How does a small protein hold on to a surface that is part strand and part helix? This site on the hydrogenase maturation factor HypA, from Akkermansia, poses that problem. A strand offers backbone hydrogen bonds that need precise alignment, while a neighbouring helix mixes greasy and charged side chains, and a minibinder has to accommodate both.

Target sequence: MHEAGIIAGALDMARDMALRGGGSRITRLVLRIGSLSSVVPESLRFAFAALAPGTIAEGAELDIDYIEAECHCTACNAPFPFSGNGYLCPRCGEASLTLVKGRELDLKTLEWI

Starting binder: MERAFVSEDRKYALILLEDGTYEVWLLVAGDITEILDTSYEVIDGRAYVYDKDGNFMFSISLN

The starting binder, our current lead, lays its first strand alongside the target's strand from Lys108 to Trp112. All structures and binding effects here are computed, so experiments might tell a different story.

The first design swaps Ala4Ile, and the predicted effect on binding is strongly negative. Ala4, in the binder's first strand, pairs its backbone with target Leu110 and rests against target Trp112. With isoleucine, no reliable bound arrangement emerges. A branched side chain probably needs more room than the methyl group it replaces.

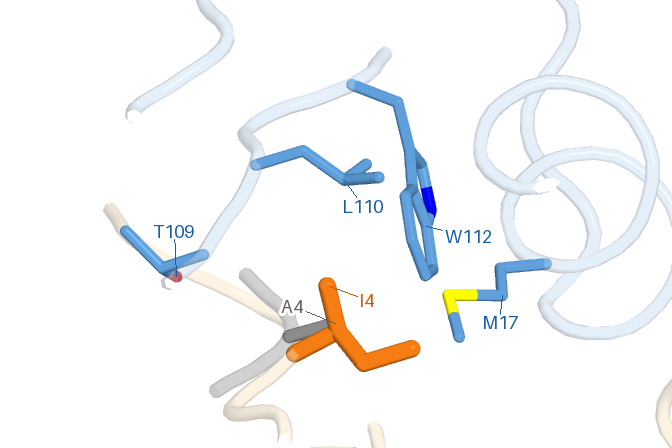
Ala4Ile, with the old side chain in gray, the new one in orange, and target Met17, Thr109, Leu110 and Trp112 in blue. Here and below, any dashes link polar atoms that lie close in one sampled model; some don't hold up in repeat predictions, and the text doesn't count them.

With Met1Trp and Asn63Tyr installed, the binder is expected to be inferior. At one end of the chain, Met1 lies against target Glu111 and Ile113; at the other, Asn63 only grazes target Lys108. With aromatic rings at both ends the binder's placement becomes uncertain, and neither swap can be singled out.

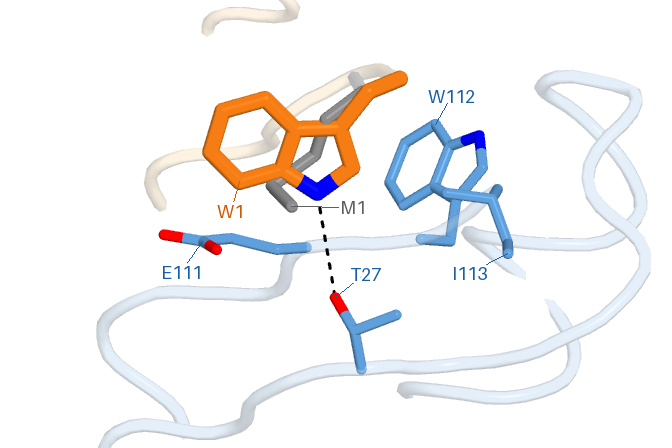
Met1Trp beside target Thr27, Glu111, Trp112 and Ile113.

Adding Glu8Asp should leave predicted binding about the same. Glu8, in a binder loop, brushes target Arg32 and Asp106, and the shorter aspartate forms a salt bridge with that arginine. Meanwhile binder Val6 loses its contact with target Met13, which may offset the gain.

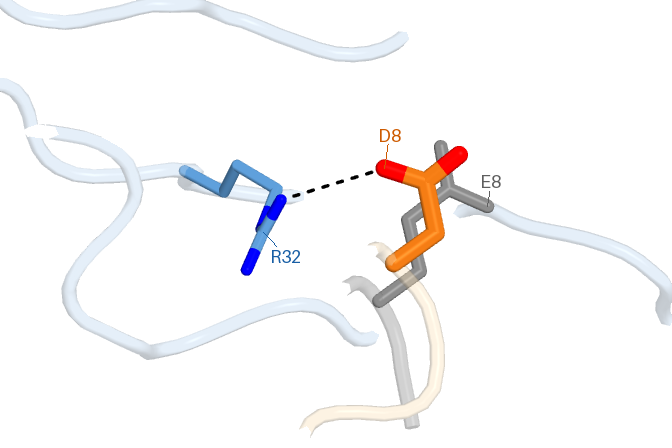
Glu8Asp with target Arg32.

For Met1Phe with Ala13Met, the computed consequence is a large loss of binding. Met1 normally touches target Glu111 and Ile113, while Ala13, in the binder's second strand, just reaches target Met17. The new complex cannot be modelled with confidence. Crowding is plausible, since both side chains grow, but either could be responsible.

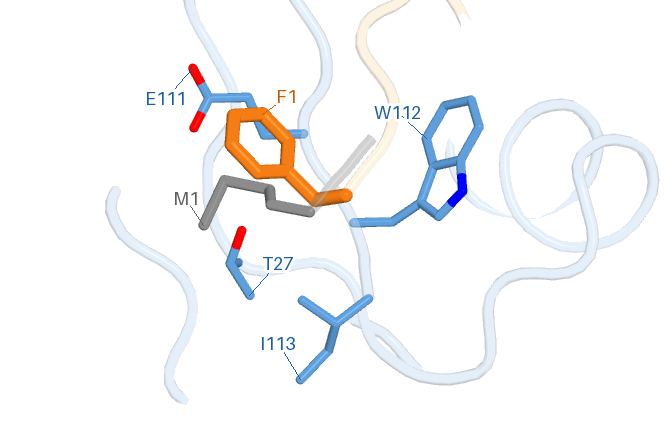
Met1Phe near target Thr27, Glu111, Trp112 and Ile113.

Relative to the current lead, Val6Glu with Glu8Trp makes the modelled interaction far weaker. Binder Val6 nestles among target Met13, Met17 and Leu107, whereas binder Glu8 is peripheral. The variant finds no convincing docked position. A charge in that greasy patch is a likely cost, though the bulky tryptophan could contribute.

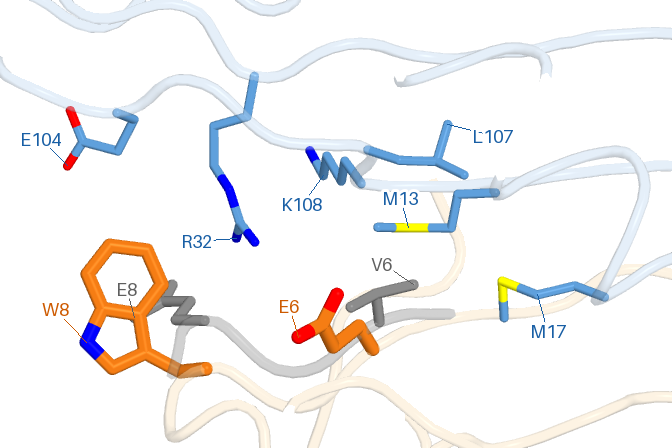
Val6Glu and Glu8Trp with target Met13, Met17, Arg32, Glu104, Leu107 and Lys108.

The predicted effect of Glu2Asn is strongly positive. In the binder's first strand, both residues lean on target Trp112 and pair with it backbone to backbone. Glutamate also hydrogen-bonds to that residue, but asparagine's additional bond goes specifically to its backbone. The short, neutral amide may help fasten the end of the strand pairing. This design becomes the current lead.

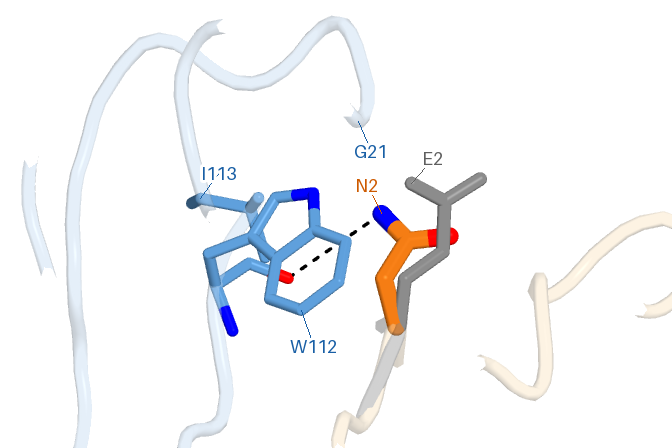
Glu2Asn with target Gly21, Trp112 and Ile113.

With Met1Arg installed, the binder is expected to be about equivalent. Arginine gives up methionine's contacts with target Glu111, Trp112 and Ile113. Binder Asn2 also loses its additional hydrogen bond, binder Arg10 its salt bridge to target Asp106, and binder Trp25 its contact with target Met17. Perhaps in compensation, binder Ala4 now meets target Met17 and Leu110, and binder Ile15 meets target Arg20. The swap is not kept.

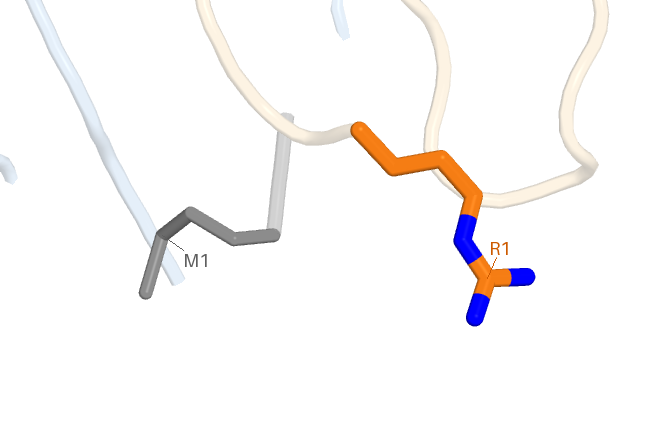
Met1Arg, with the old binder laid onto the new pose.

Adding Leu17Phe should make predicted binding tighter. Leu17, in the binder's second strand, only skims target Gly21 and Trp112, but phenylalanine settles against that glycine. Having no side chain, glycine leaves the helix backbone exposed, and a flat ring probably covers it better. Phe17 joins Asn2 in the current lead.

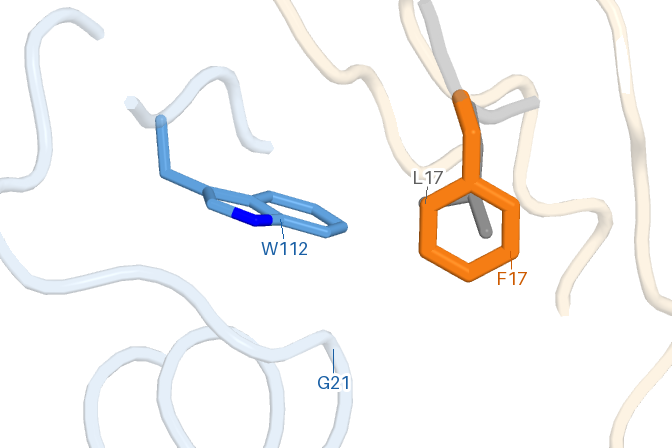
Leu17Phe next to target Gly21 and Trp112.

For Arg3Ala with Glu8Ile, the computed consequence is little difference. Binder Arg3 lies along target Glu111, where alanine makes only glancing contact. Isoleucine, like the glutamate before it, hardly engages target Arg32 and Asp106. Neither original side chain seems essential, and the current lead stands.

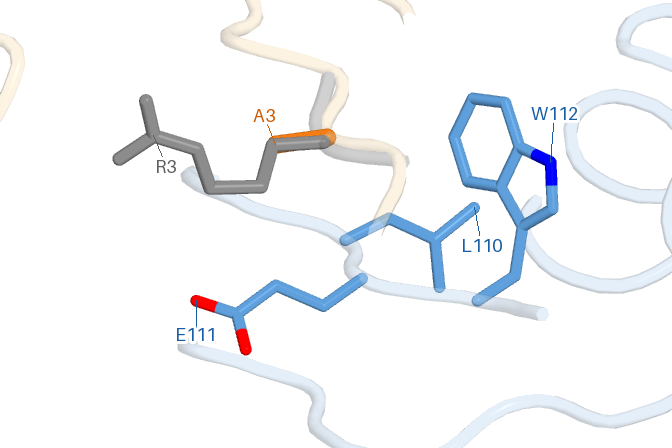
Arg3Ala alongside target Leu110, Glu111 and Trp112.

Relative to the current lead, Phe5Val makes the modelled interaction neither stronger nor weaker. Phe5, in the binder's first strand, rests on target Thr109. Valine only brushes target Lys108 and Thr109, and binder Val6 loses touch with target Met17. The ring apparently adds little, or valine's preference for strands makes up for it. Phe5 stays.

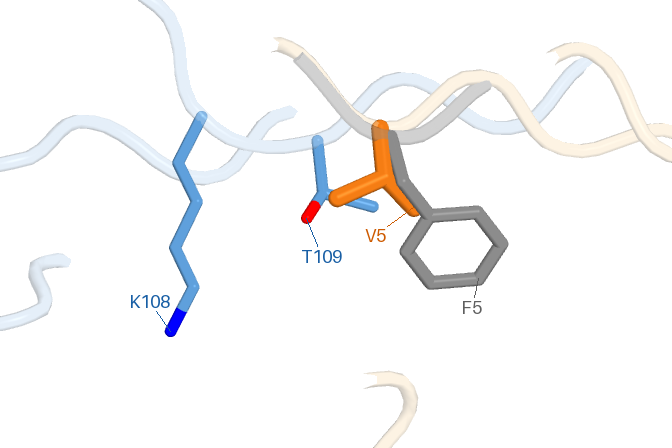
Phe5Val with target Lys108 and Thr109.

The predicted effect of Trp25Phe is strongly negative. From the binder's third strand, Trp25 spans Met17, Arg20 and Gly21 on the target's helix, while phenylalanine makes no lasting contact. Being aromatic seems insufficient here: the position probably needs the reach of tryptophan's larger ring system.

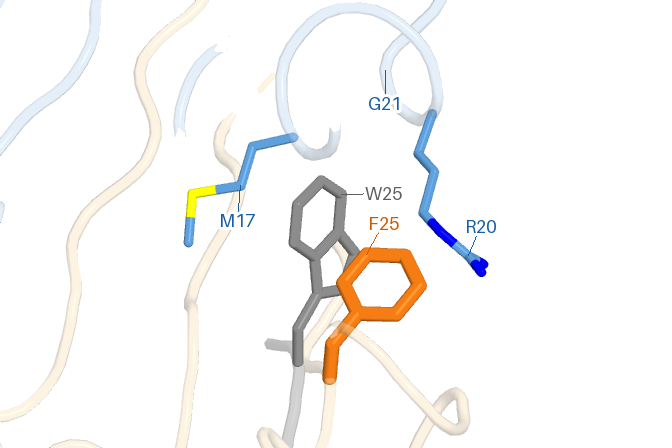
Trp25Phe with target Met17, Arg20 and Gly21.

With Val6Glu installed alone, the binder is expected to be far inferior. Glutamate keeps the backbone pairing with target Lys108 and touches target Met13. However, it loses valine's packing against target Met17, Leu107 and Lys108, along with a backbone hydrogen bond to target Arg32. This swap is damaging even without Glu8Trp, probably because a carboxylate is costly to pull out of water into largely nonpolar surroundings.

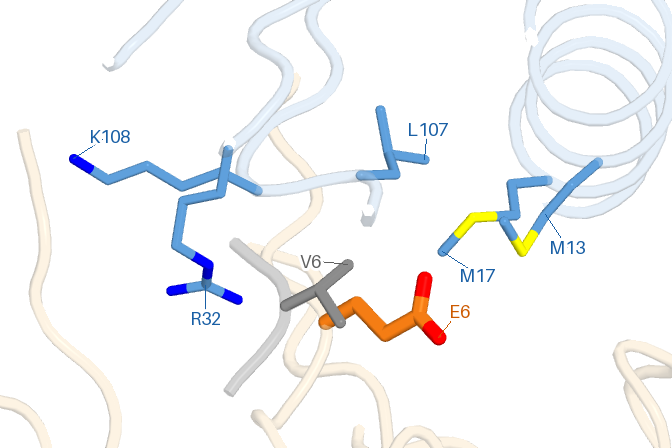
Val6Glu among target Met13, Met17, Arg32, Leu107 and Lys108.

Adding Met1Arg, now to a lead that carries Phe17, should leave predicted binding about the same. Methionine's packing against target Glu111 and Ile113 fades to light contact with arginine. That suggests the binder's tip contributes little grip, and Met1 remains.

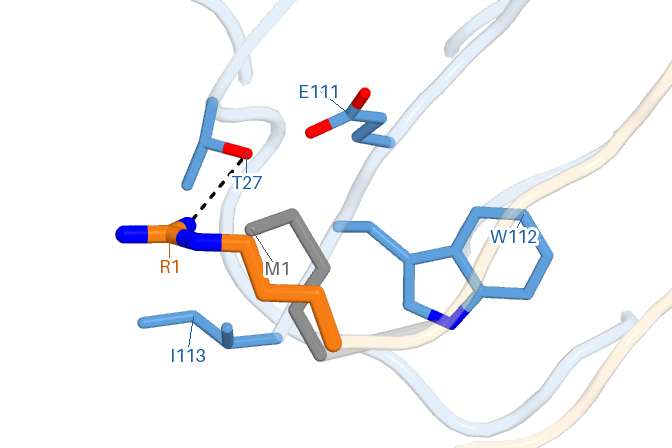
Met1Arg near target Thr27, Glu111, Trp112 and Ile113.

For Phe17Tyr, the computed consequence is no real change. Either ring sits against target Gly21, which fits the idea that the flat face matters and the hydroxyl adds little. The current lead keeps phenylalanine.

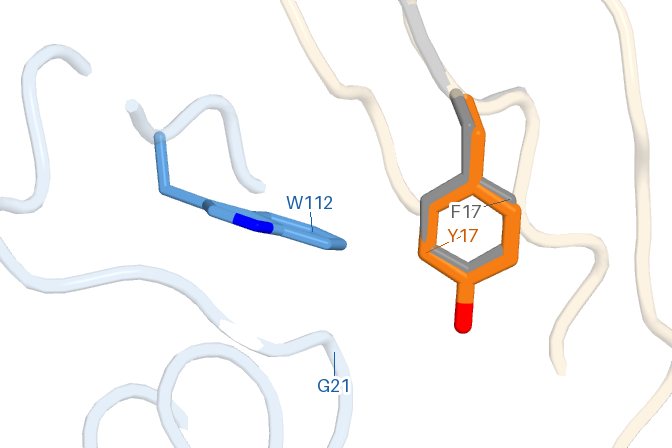
Phe17Tyr beside target Gly21 and Trp112.

Relative to the current lead, Ser7Asn makes the modelled interaction neither stronger nor weaker. This binder loop position hydrogen-bonds to target Arg32 through its backbone, which asparagine supplies as well as serine does. The swap is set aside.

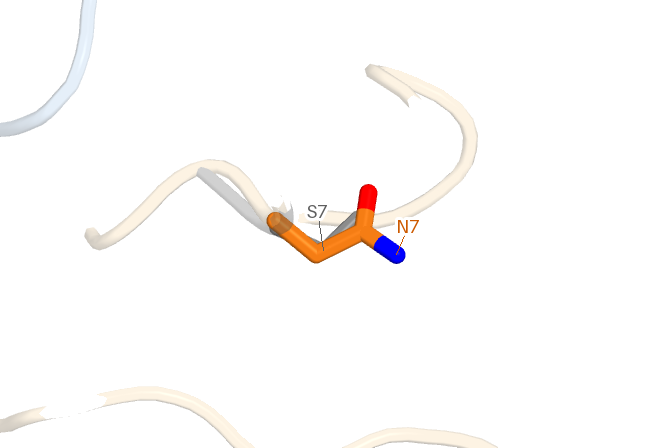
A close-up of Ser7Asn on the binder.

The predicted effect of Ser59Asp is neutral. Neither residue holds a contact with the target from this spot in the binder's seventh strand, so the added charge presumably has little to act on. Ser59 stays.

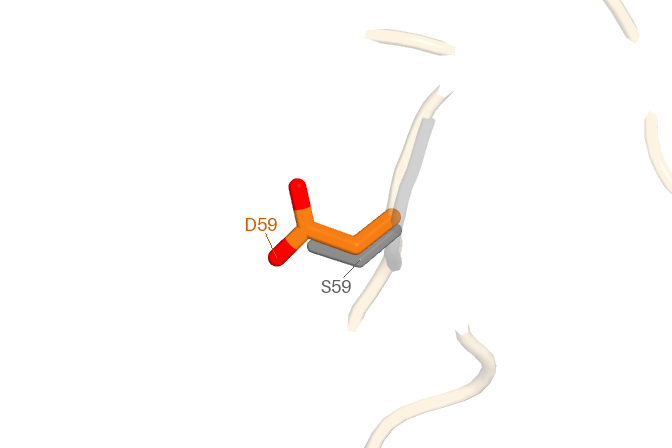
A close-up of Ser59Asp on the binder.

With Ile15Val and Asp31Lys installed, the binder is expected to be superior. In its second strand, valine preserves isoleucine's contact with target Trp112. In its fourth, Asp31 has no steady partner, whereas lysine forms salt bridges with Asp12 and Asp16 on the target's helix. Matching that acidic patch is an appealing explanation, but neither swap is tested alone. Both pass into the current lead.

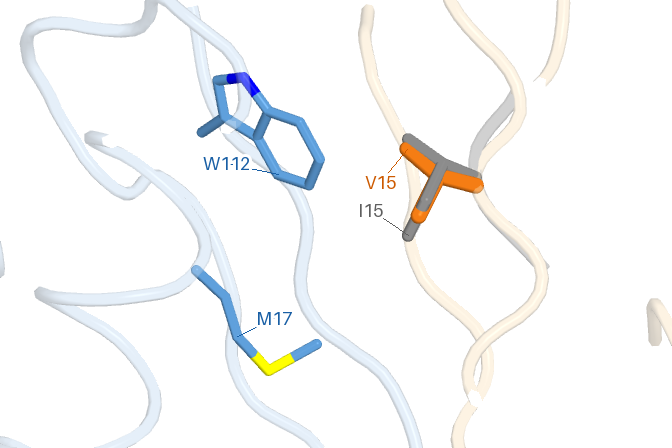
Ile15Val with target Met17 and Trp112.

Adding Arg3Gly and Phe17Ile should make predicted binding far weaker. Glycine retains only a trace of arginine's contact with target Glu111, and isoleucine loses the ring's hold on target Gly21. Binder Asn2's additional hydrogen bond and binder Lys31's salt bridges disappear too. Flexible glycine may loosen the strand while the missing ring uncovers the helix, though their shares cannot be separated.

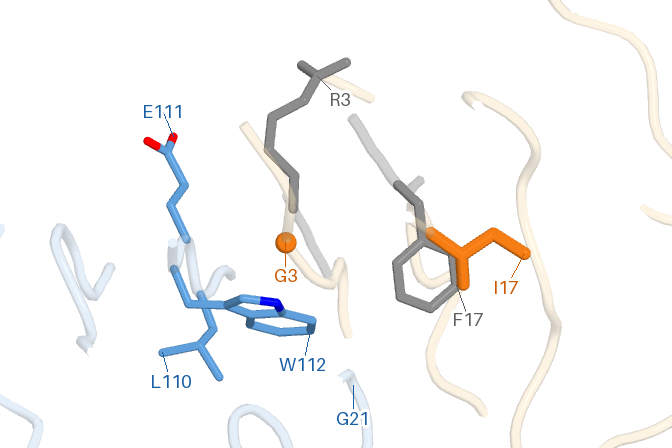
Arg3Gly and Phe17Ile with target Gly21, Leu110, Glu111 and Trp112.

The best design of the series carries Glu2Asn, Ile15Val, Leu17Phe and Asp31Lys. Its interface is modelled with confidence, and its predicted binding is far better than that of the starting binder.

Best design: MNRAFVSEDRKYALVLFEDGTYEVWLLVAGKITEILDTSYEVIDGRAYVYDKDGNFMFSISLN

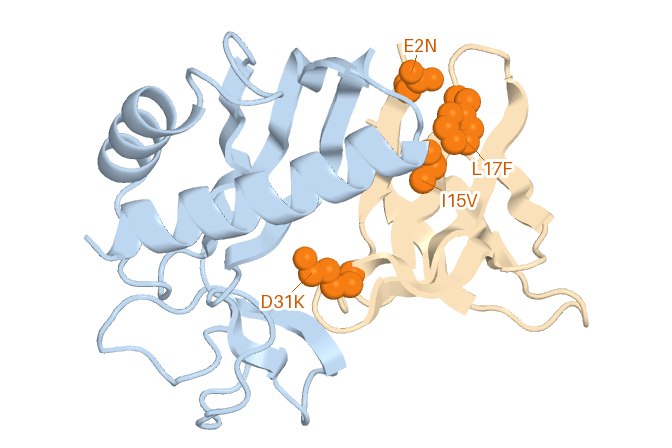
The whole final complex, with the target in pale blue, the binder in pale orange and the side chains that differ from the start as orange spheres.

For this target, the predictions favor a binder strand whose positions 2, 4 and 6 pair with the backbone of target Trp112, Leu110 and Lys108. Those positions do best with asparagine at 2 for additional hydrogen bonding, a small alanine at 4, and a compact, nonpolar valine at 6.

Against the target's helix, they favor broad rings: tryptophan at binder position 25, over target Met17, Arg20 and Gly21, and phenylalanine or tyrosine at binder position 17, over that same glycine. Binder Ile32 adds nonpolar contact, though it is never varied. Lysine at binder position 31, facing target Asp12 and Asp16, is favored in combination with valine at binder position 15.

The swaps to avoid are those that put branched bulk at binder position 4, a negative charge at 6 or a smaller ring at 25. Aromatics at 1 and 63, tryptophan at 8, methionine at 13, glycine at 3 and isoleucine at 17 also deserve caution, although each appears only in a paired swap. Binder positions 1, 3, 5, 7, 8 and 59 all accept at least one alternative with little predicted change, making them the likeliest places to find room for adjustment.